Mutations in a minibinder against MraZ

The target is the bacterial transcriptional regulator MraZ: MLLGTYPAKLAVNHRTSIPAPLRRELGEEIIIAKWYEGCLVLVGKSEFDALLTRIRGEKGLITQPVRGSEHFIFTSAYEVEMDAQGRMVIPESLIAYGGFGEDVYFLGVGDRVEIWSKQAWDGKEKEIVKEAPEYIEQLTKNGK

The starting minibinder is: SKDKDIAEELLPLLAEALRKFMPDKKEAEKKIKKIEEQYNKSSDYENDLALLVKMLRDVLANS

Co-folded model of the target and the binder:
């Protein structure tokens, strides 16, 4: 999955164009669902079970905060139909969850695509960047 | 910049985590190479750092 942020528009009928580089990675059968950070996730249908398995932690116990995320994601999932121009219509319940206005971001985040309202991502990006030194310290301290 | 320095320190840690925790080691190397190539072409280090942190969180949470 590509690393990057792709601005896009959400039309009044909730139609939006999936950026071409991300569309090529996602394939023709796409699942859309809620994601635990207040955004949406897009993933190829063949990859959806693998994504849920990774969240669950195949070795046993799921730790907080990810506990319950698999159920939340699975129960909100829709199979997306994409037209010839790479546009999809986002279901209304997912629009409400994501708090989407006219401007959205598509994020390539390694194993999935995330869709964020522009306002939400602008704030969240700043929060996440502040966490980076803590992760570096944790990893170098623990030898991982 | 400060964000660039942090991202450059974090990127090898993400690569190490991917190698350690992804079952398919060939796929891990392909993903690492793609991430590094896209990072090297970027000029938005704050956004890139945020995305790298998100990816690292996911790898560690699923380990």

Every structure and binding verdict here comes from computation, with nothing measured by experiment.

Q: Binder Arg57, in helix 3, forms a salt bridge with target Glu37 and rests against Tyr135. Does Arg57Trp strengthen binding?

A: No, predicted binding gets far weaker, so the starting design remains the parent sequence, the best so far. No reliable pose emerges, though losing the charge and adding a rigid ring could both hurt.

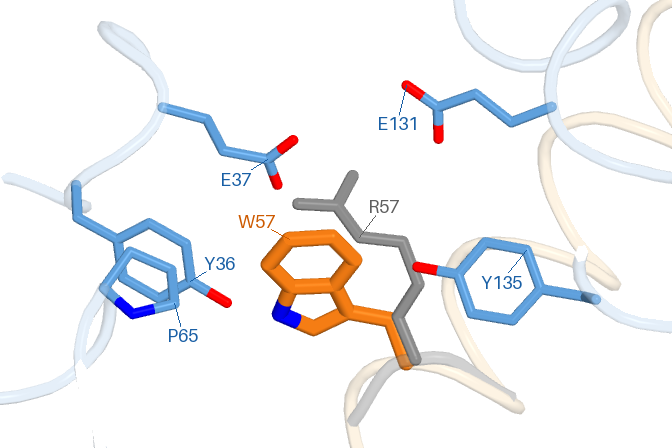
Arg57Trp is laid onto the parent's pose near target Glu37 and Tyr135, with the old side chain gray, the new one orange and target residues blue. Here and below, any dashes link polar atoms that lie close in one sampled model; the text goes by what most predictions agree on, which may be fewer bonds.

Q: Binder Ala50, in helix 3, nestles against target Trp121, Glu125 and Ile128. Is binding up, down or flat after Ala50Tyr?

A: Far down, by prediction. The candidate cannot be placed with confidence, probably because a space that suits a methyl group cannot take an aromatic ring.

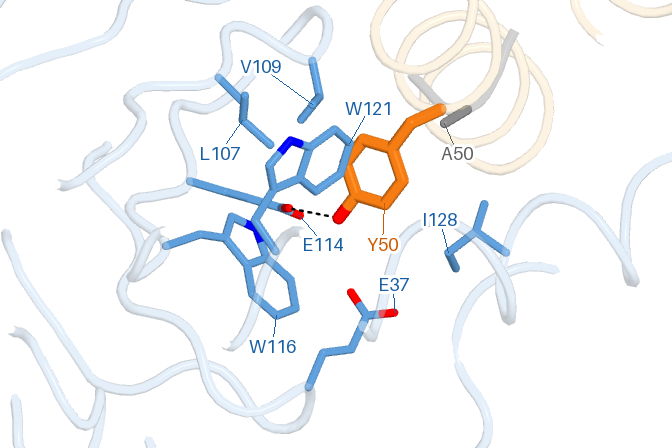
Ala50Tyr is shown with target residues including Trp116, Trp121 and Ile128.

Q: Binder Met55, in helix 3, touches target Val109. Does Met55Ser reduce the binder's hold?

A: Yes, the predicted hold is reduced, and the bound arrangement becomes uncertain. Short, polar serine presumably cannot cover the valine as methionine does.

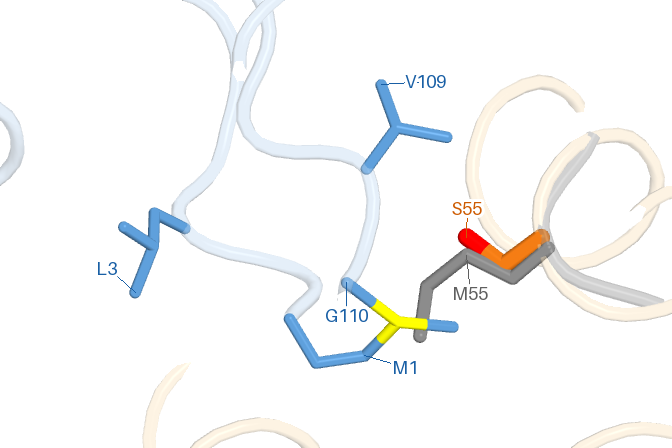
Met55Ser is shown with target Met1, Leu3, Val109 and Gly110.

Q: Binder Lys54, in helix 3, makes salt bridges to target Glu37 and Glu114, lies against Val109, Trp121 and Ile128, and sits near the like-charged Arg112. Does Lys54Ala do anything to binding?

A: Yes, it greatly weakens predicted binding and leaves no dependable pose. Alanine removes both a charge and a long hydrocarbon stem, so this candidate cannot tell us which matters.

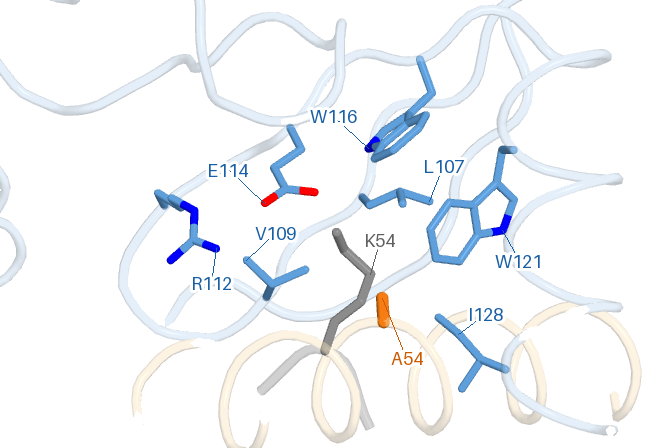
Lys54Ala is shown with target Val109, Arg112, Glu114, Trp121 and Ile128.

Q: Binder Gln38, in helix 2, contacts target Leu2 and Leu3. Does Gln38His strengthen binding?

A: Yes, predicted binding is far stronger, and this becomes the parent sequence. His38 rests on target Leu3, where a flat ring may pack better than a flexible amide. Elsewhere, binder Asp48 meets target Gly4 and hydrogen bonds to Thr5, while binder Asn47 loses its bonds to target Thr5 and Glu125. Binder Glu46 also leaves the like charge of target Glu125, so the gain may partly reflect a wider resettling.

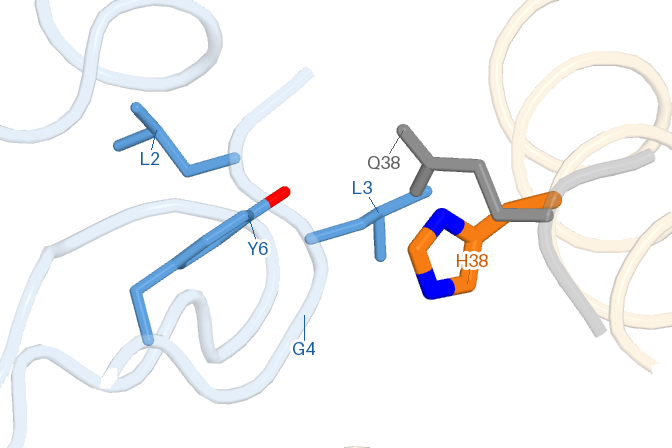
Gln38His is shown with target Leu2, Leu3, Gly4 and Tyr6.

Q: Binder Ala50 still sits against target Trp121, Glu125 and Ile128. Is binding up, down or flat after Ala50Ile?

A: Sharply down in the prediction. Isoleucine keeps the same neighbours, but binder Asp48 loses target Gly4 and Thr5, and binder Glu46 again approaches target Glu125, although binder Asn47 gains contacts. Together with the tyrosine result, this suggests that bulk here disturbs how the helix sits.

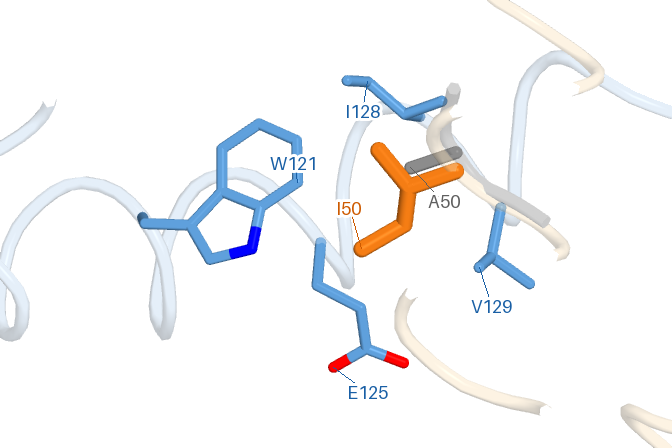
Ala50Ile is shown with target Trp121, Glu125, Ile128 and Val129.

Q: Binder Lys54 pairs with target Glu37 and Glu114 while its stem lies on nonpolar side chains. Does Lys54Met loosen the hold?

A: No, the predicted hold is about the same, and the parent sequence keeps lysine. Methionine gives up the salt bridges and the repulsion from target Arg112, but still touches Val109, Trp121 and Ile128. Set beside the alanine result, this implies that long-chain packing matters more than charge.

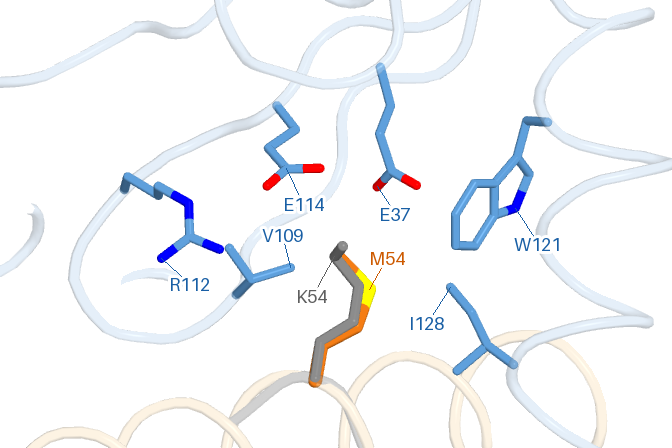
Lys54Met is shown with target Glu37, Val109, Glu114, Trp121 and Ile128.

Q: Binder Lys31, in helix 2, leans on target Met1. Does Lys31Phe affect binding at all?

A: Yes, it weakens predicted binding. Phenylalanine keeps target Met1 and also reaches Gly110, so the contacts do not explain the loss.

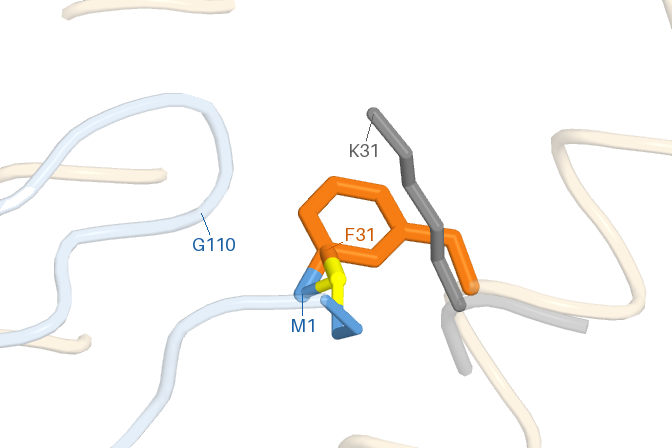
Lys31Phe is shown with target Met1 and Gly110.

Q: Binder Asp58, in helix 3, forms a salt bridge with Arg112 in a target loop, close to that loop's negative Asp111. Does Asp58Val strengthen binding?

A: No, computed binding gets weaker. Valine touches target Asp111 but cannot pair with Arg112, and binder Asp44 and Glu46 end up near the negative target Glu125. The salt bridge seems worth more than relief from the neighbouring repulsion.

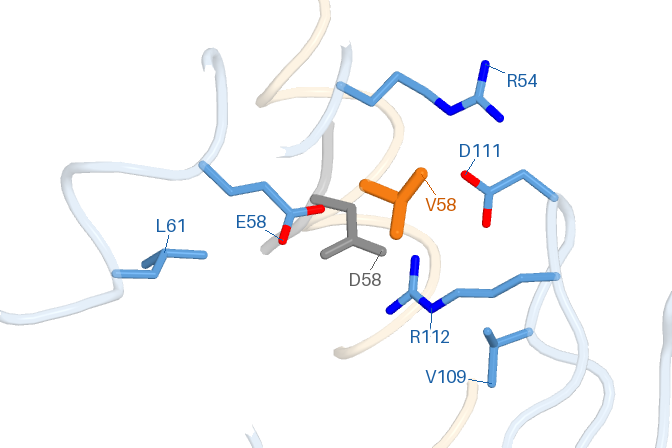
Asp58Val is shown with target residues including Val109, Asp111 and Arg112.

Q: Binder Glu16, in helix 1, only grazes target Lys144. Is binding up, down or flat after Glu16Lys?

A: Flat, as modelled, and the mutation is not kept. Lysine just brushes target Gly143, so the position is probably too peripheral for a charge reversal to matter.

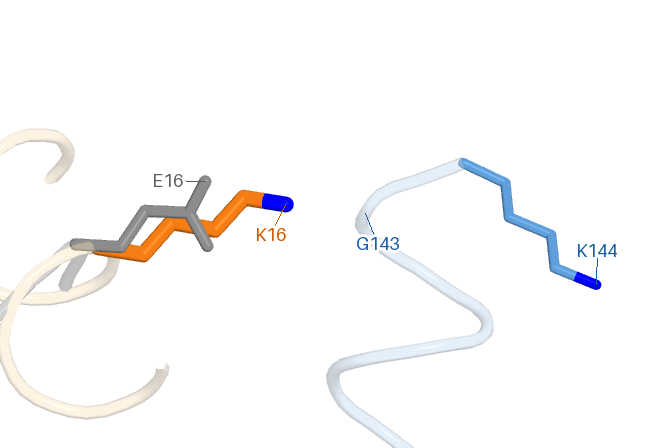
Glu16Lys is shown with target Gly143 and Lys144.

Q: Binder Leu49, in helix 3, lies against target Val129. Does Leu49Ile reduce the hold?

A: No, the predicted hold becomes firmer, and Ile49 joins His38 in the parent sequence. Isoleucine touches the same valine and no contact is gained. Branching nearer the backbone may fit better, but the contacts alone do not show why.

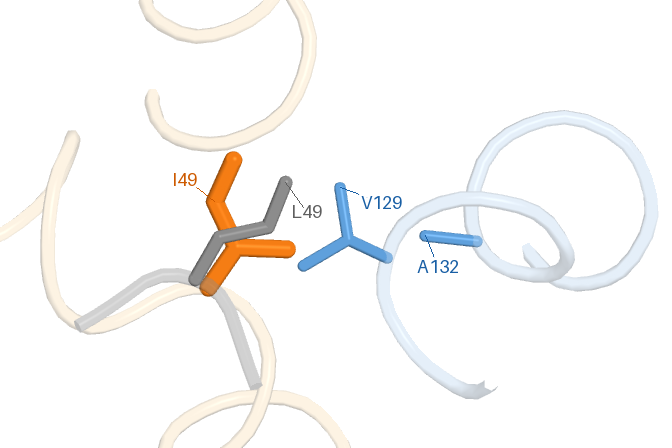
Leu49Ile is shown with target Val129 and Ala132.

Q: Binder Leu51, in helix 3, fits against target Gly4, Leu107 and Trp121. Does Leu51Phe do anything to binding?

A: Yes, it weakens predicted binding severely. Phenylalanine loses those partners and meets target Leu3 instead, which suggests that the ring is too broad for leucine's place.

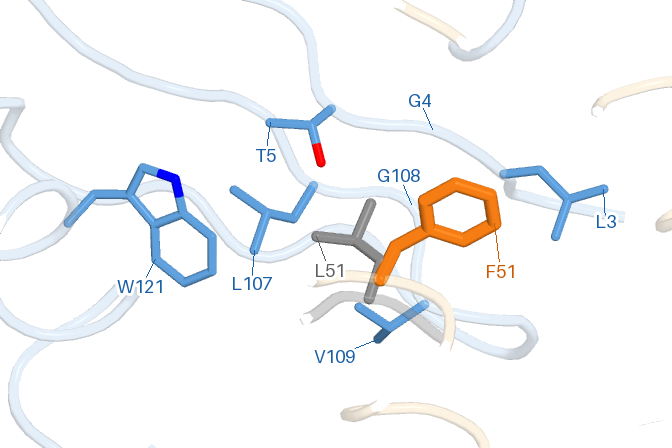
Leu51Phe is shown with target Leu3, Gly4, Leu107 and Trp121.

Q: In the present parent sequence, binder Arg57 pairs with target Glu131 and lies along Tyr135. Does Arg57Phe strengthen binding?

A: No, modelled binding gets weaker. The salt bridge goes, and the ring hardly reaches target Tyr135. Since tryptophan also fares poorly, arginine's flexible reach and charge appear better suited here than an aromatic ring.

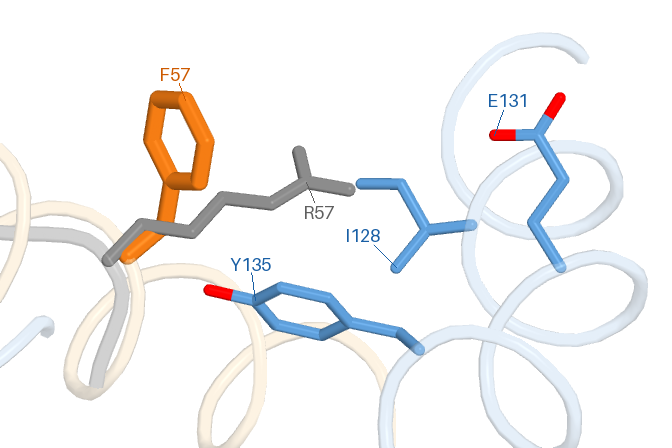
Arg57Phe is shown with target Ile128, Glu131 and Tyr135.

Q: Binder Asp3, early in helix 1, makes only glancing contact with target Val129. Is binding up, down or flat after Asp3Tyr?

A: Up, by prediction, so Tyr3 enters the parent sequence. The ring settles on target Val129, plausibly a better partner for that nonpolar side chain than a carboxylate. Binder Glu46 also reaches this valine, and binder Asn47 hydrogen bonds to target Thr5 and Glu125, while binder Leu51 and Lys54 lose some packing.

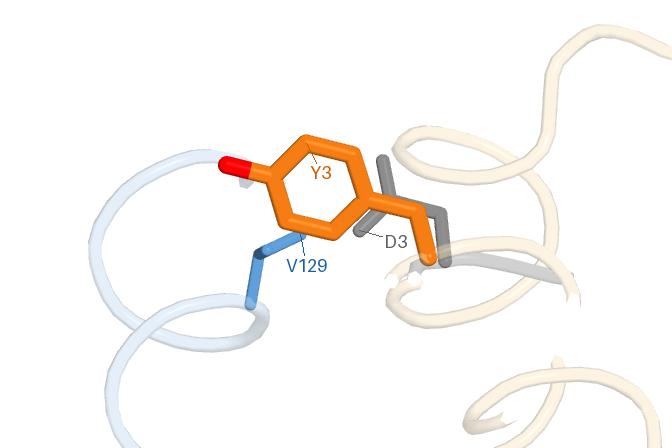
Asp3Tyr is shown with target Val129.

Q: Binder Leu51 now rests on target Trp121. Does Leu51Met loosen the hold?

A: No, the computed hold is essentially unaffected, and leucine stays. Methionine touches target Leu107 as well as Trp121, while binder Lys54 loses its salt bridge to target Glu37. A flexible chain apparently fits where phenylalanine does not.

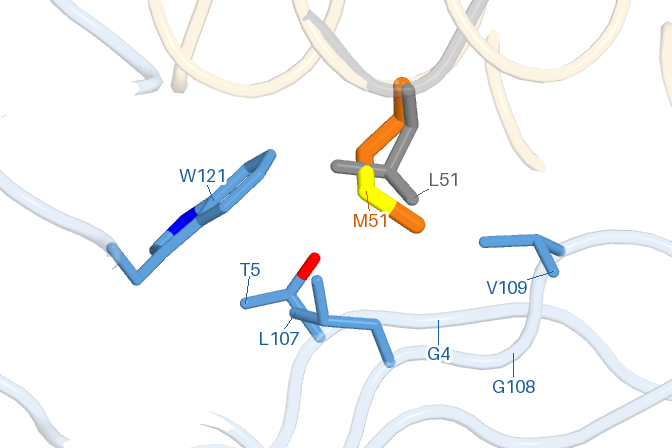
Leu51Met is shown with target residues including Leu107 and Trp121.

Q: Binder Ile35, in helix 2, contacts target Met1 and Leu3. Does Ile35Met change binding at all?

A: Not really; it is predicted to be neutral and is not carried forward. Methionine keeps target Met1 but loses Leu3. Binder Lys34 also leaves target Met1, while binder Leu51 regains target Leu107, so the changes may cancel.

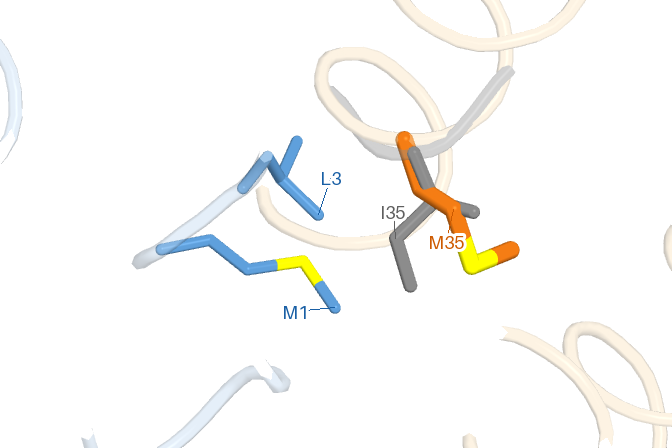
Ile35Met is shown with target Met1 and Leu3.

Q: Binder Ile49 sits on target Val129. Does Ile49Gly strengthen binding?

A: No, predicted binding gets much weaker. Glycine makes no lasting target contact, binder Asn47 loses its hydrogen bond to target Thr5, and contacts along binder helix 1 shift. Lost nonpolar packing is the likely cause, and glycine may also destabilize the helix.

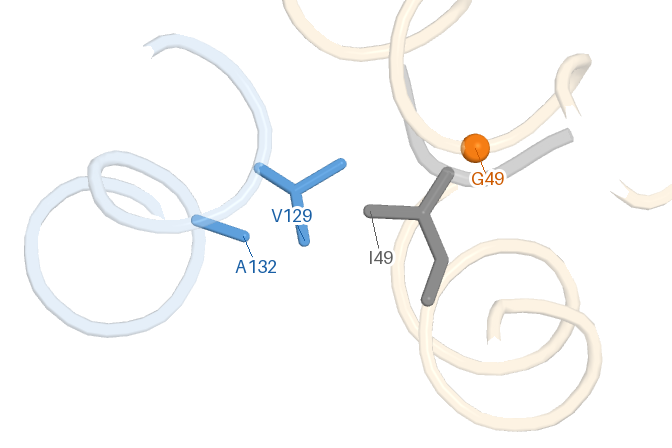
Ile49Gly is shown with target Val129 and Ala132.

Q: Binder Glu46, in helix 3, also touches target Val129. Is binding up, down or flat after Glu46Asp?

A: Far down in the prediction, with no trustworthy pose to inspect. The charge is unchanged, so aspartate's shorter reach or lower tendency to form a helix may be responsible.

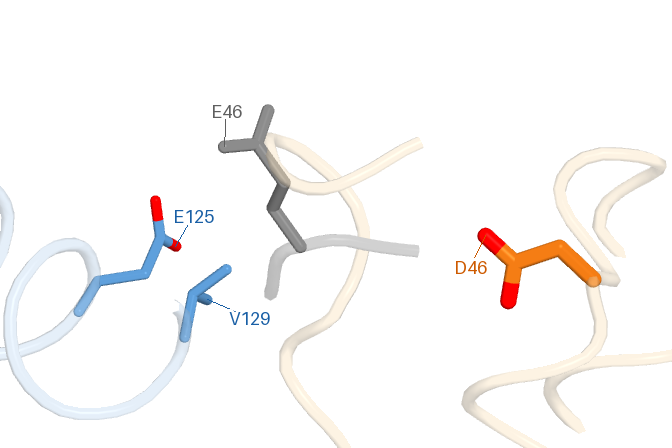
Glu46Asp is laid onto the parent's pose near target Glu125 and Val129.

Q: Binder His38 rests on target Leu3. Does His38Phe reduce the hold?

A: No, the predicted hold is about the same, and histidine stays. Phenylalanine touches target Leu3 and Gly4. That both rings serve suggests shape matters more here than histidine's polarity.

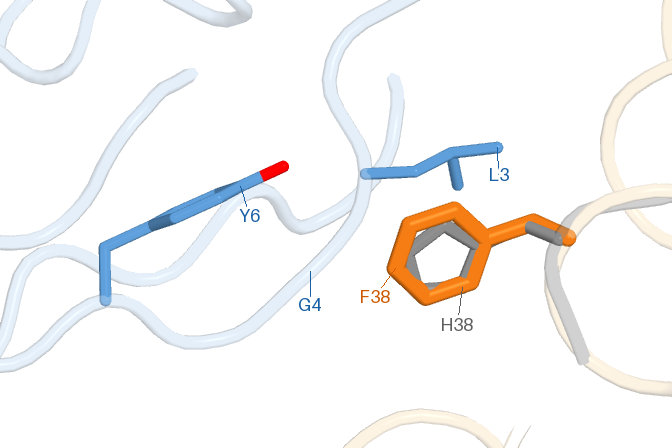
His38Phe is shown with target Leu3, Gly4 and Tyr6.

The best design overall carries Asp3Tyr, Gln38His and Leu49Ile, and is predicted to bind far better than the start, with a confidently modelled interface: SKYKDIAEELLPLLAEALRKFMPDKKEAEKKIKKIEEHYNKSSDYENDIALLVKMLRDVLANS

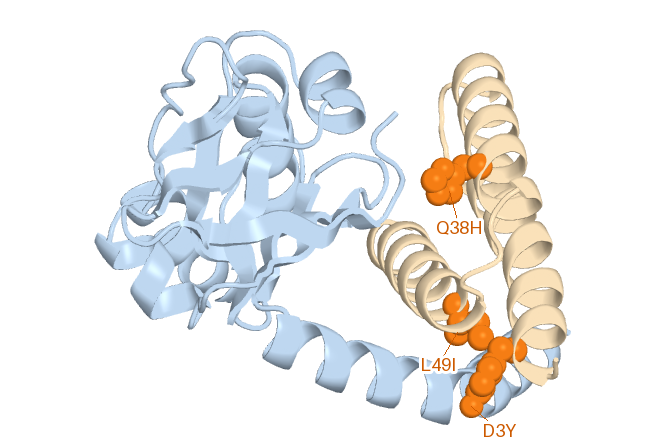
The final complex shows the target in pale blue and the binder in pale orange, with side chains that differ from the start as orange spheres.

The predictions favor a binder whose helix 3 carries the interface, lying against target Trp121, Ile128, Val129 and Tyr135. On the binder, they favor isoleucine at 49, small alanine at 50, leucine or methionine at 51, a long lysine or methionine at 54, and methionine at 55. They also favor keeping binder Glu46 beside target Val129, binder Arg57 along target Tyr135, and binder Asp58 paired with target Arg112.

On the binder's other helices, the predictions favor rings at specific spots: tyrosine at 3 against target Val129, and histidine or phenylalanine at 38 against target Leu3. Binder positions 16 and 35 tolerate the mutations tried. The changes to avoid, as modelled, are added bulk at 50, aromatic rings at 31, 51 or 57, valine in place of the acid at 58, and cutting back the side chains at 46, 49, 54 or 55.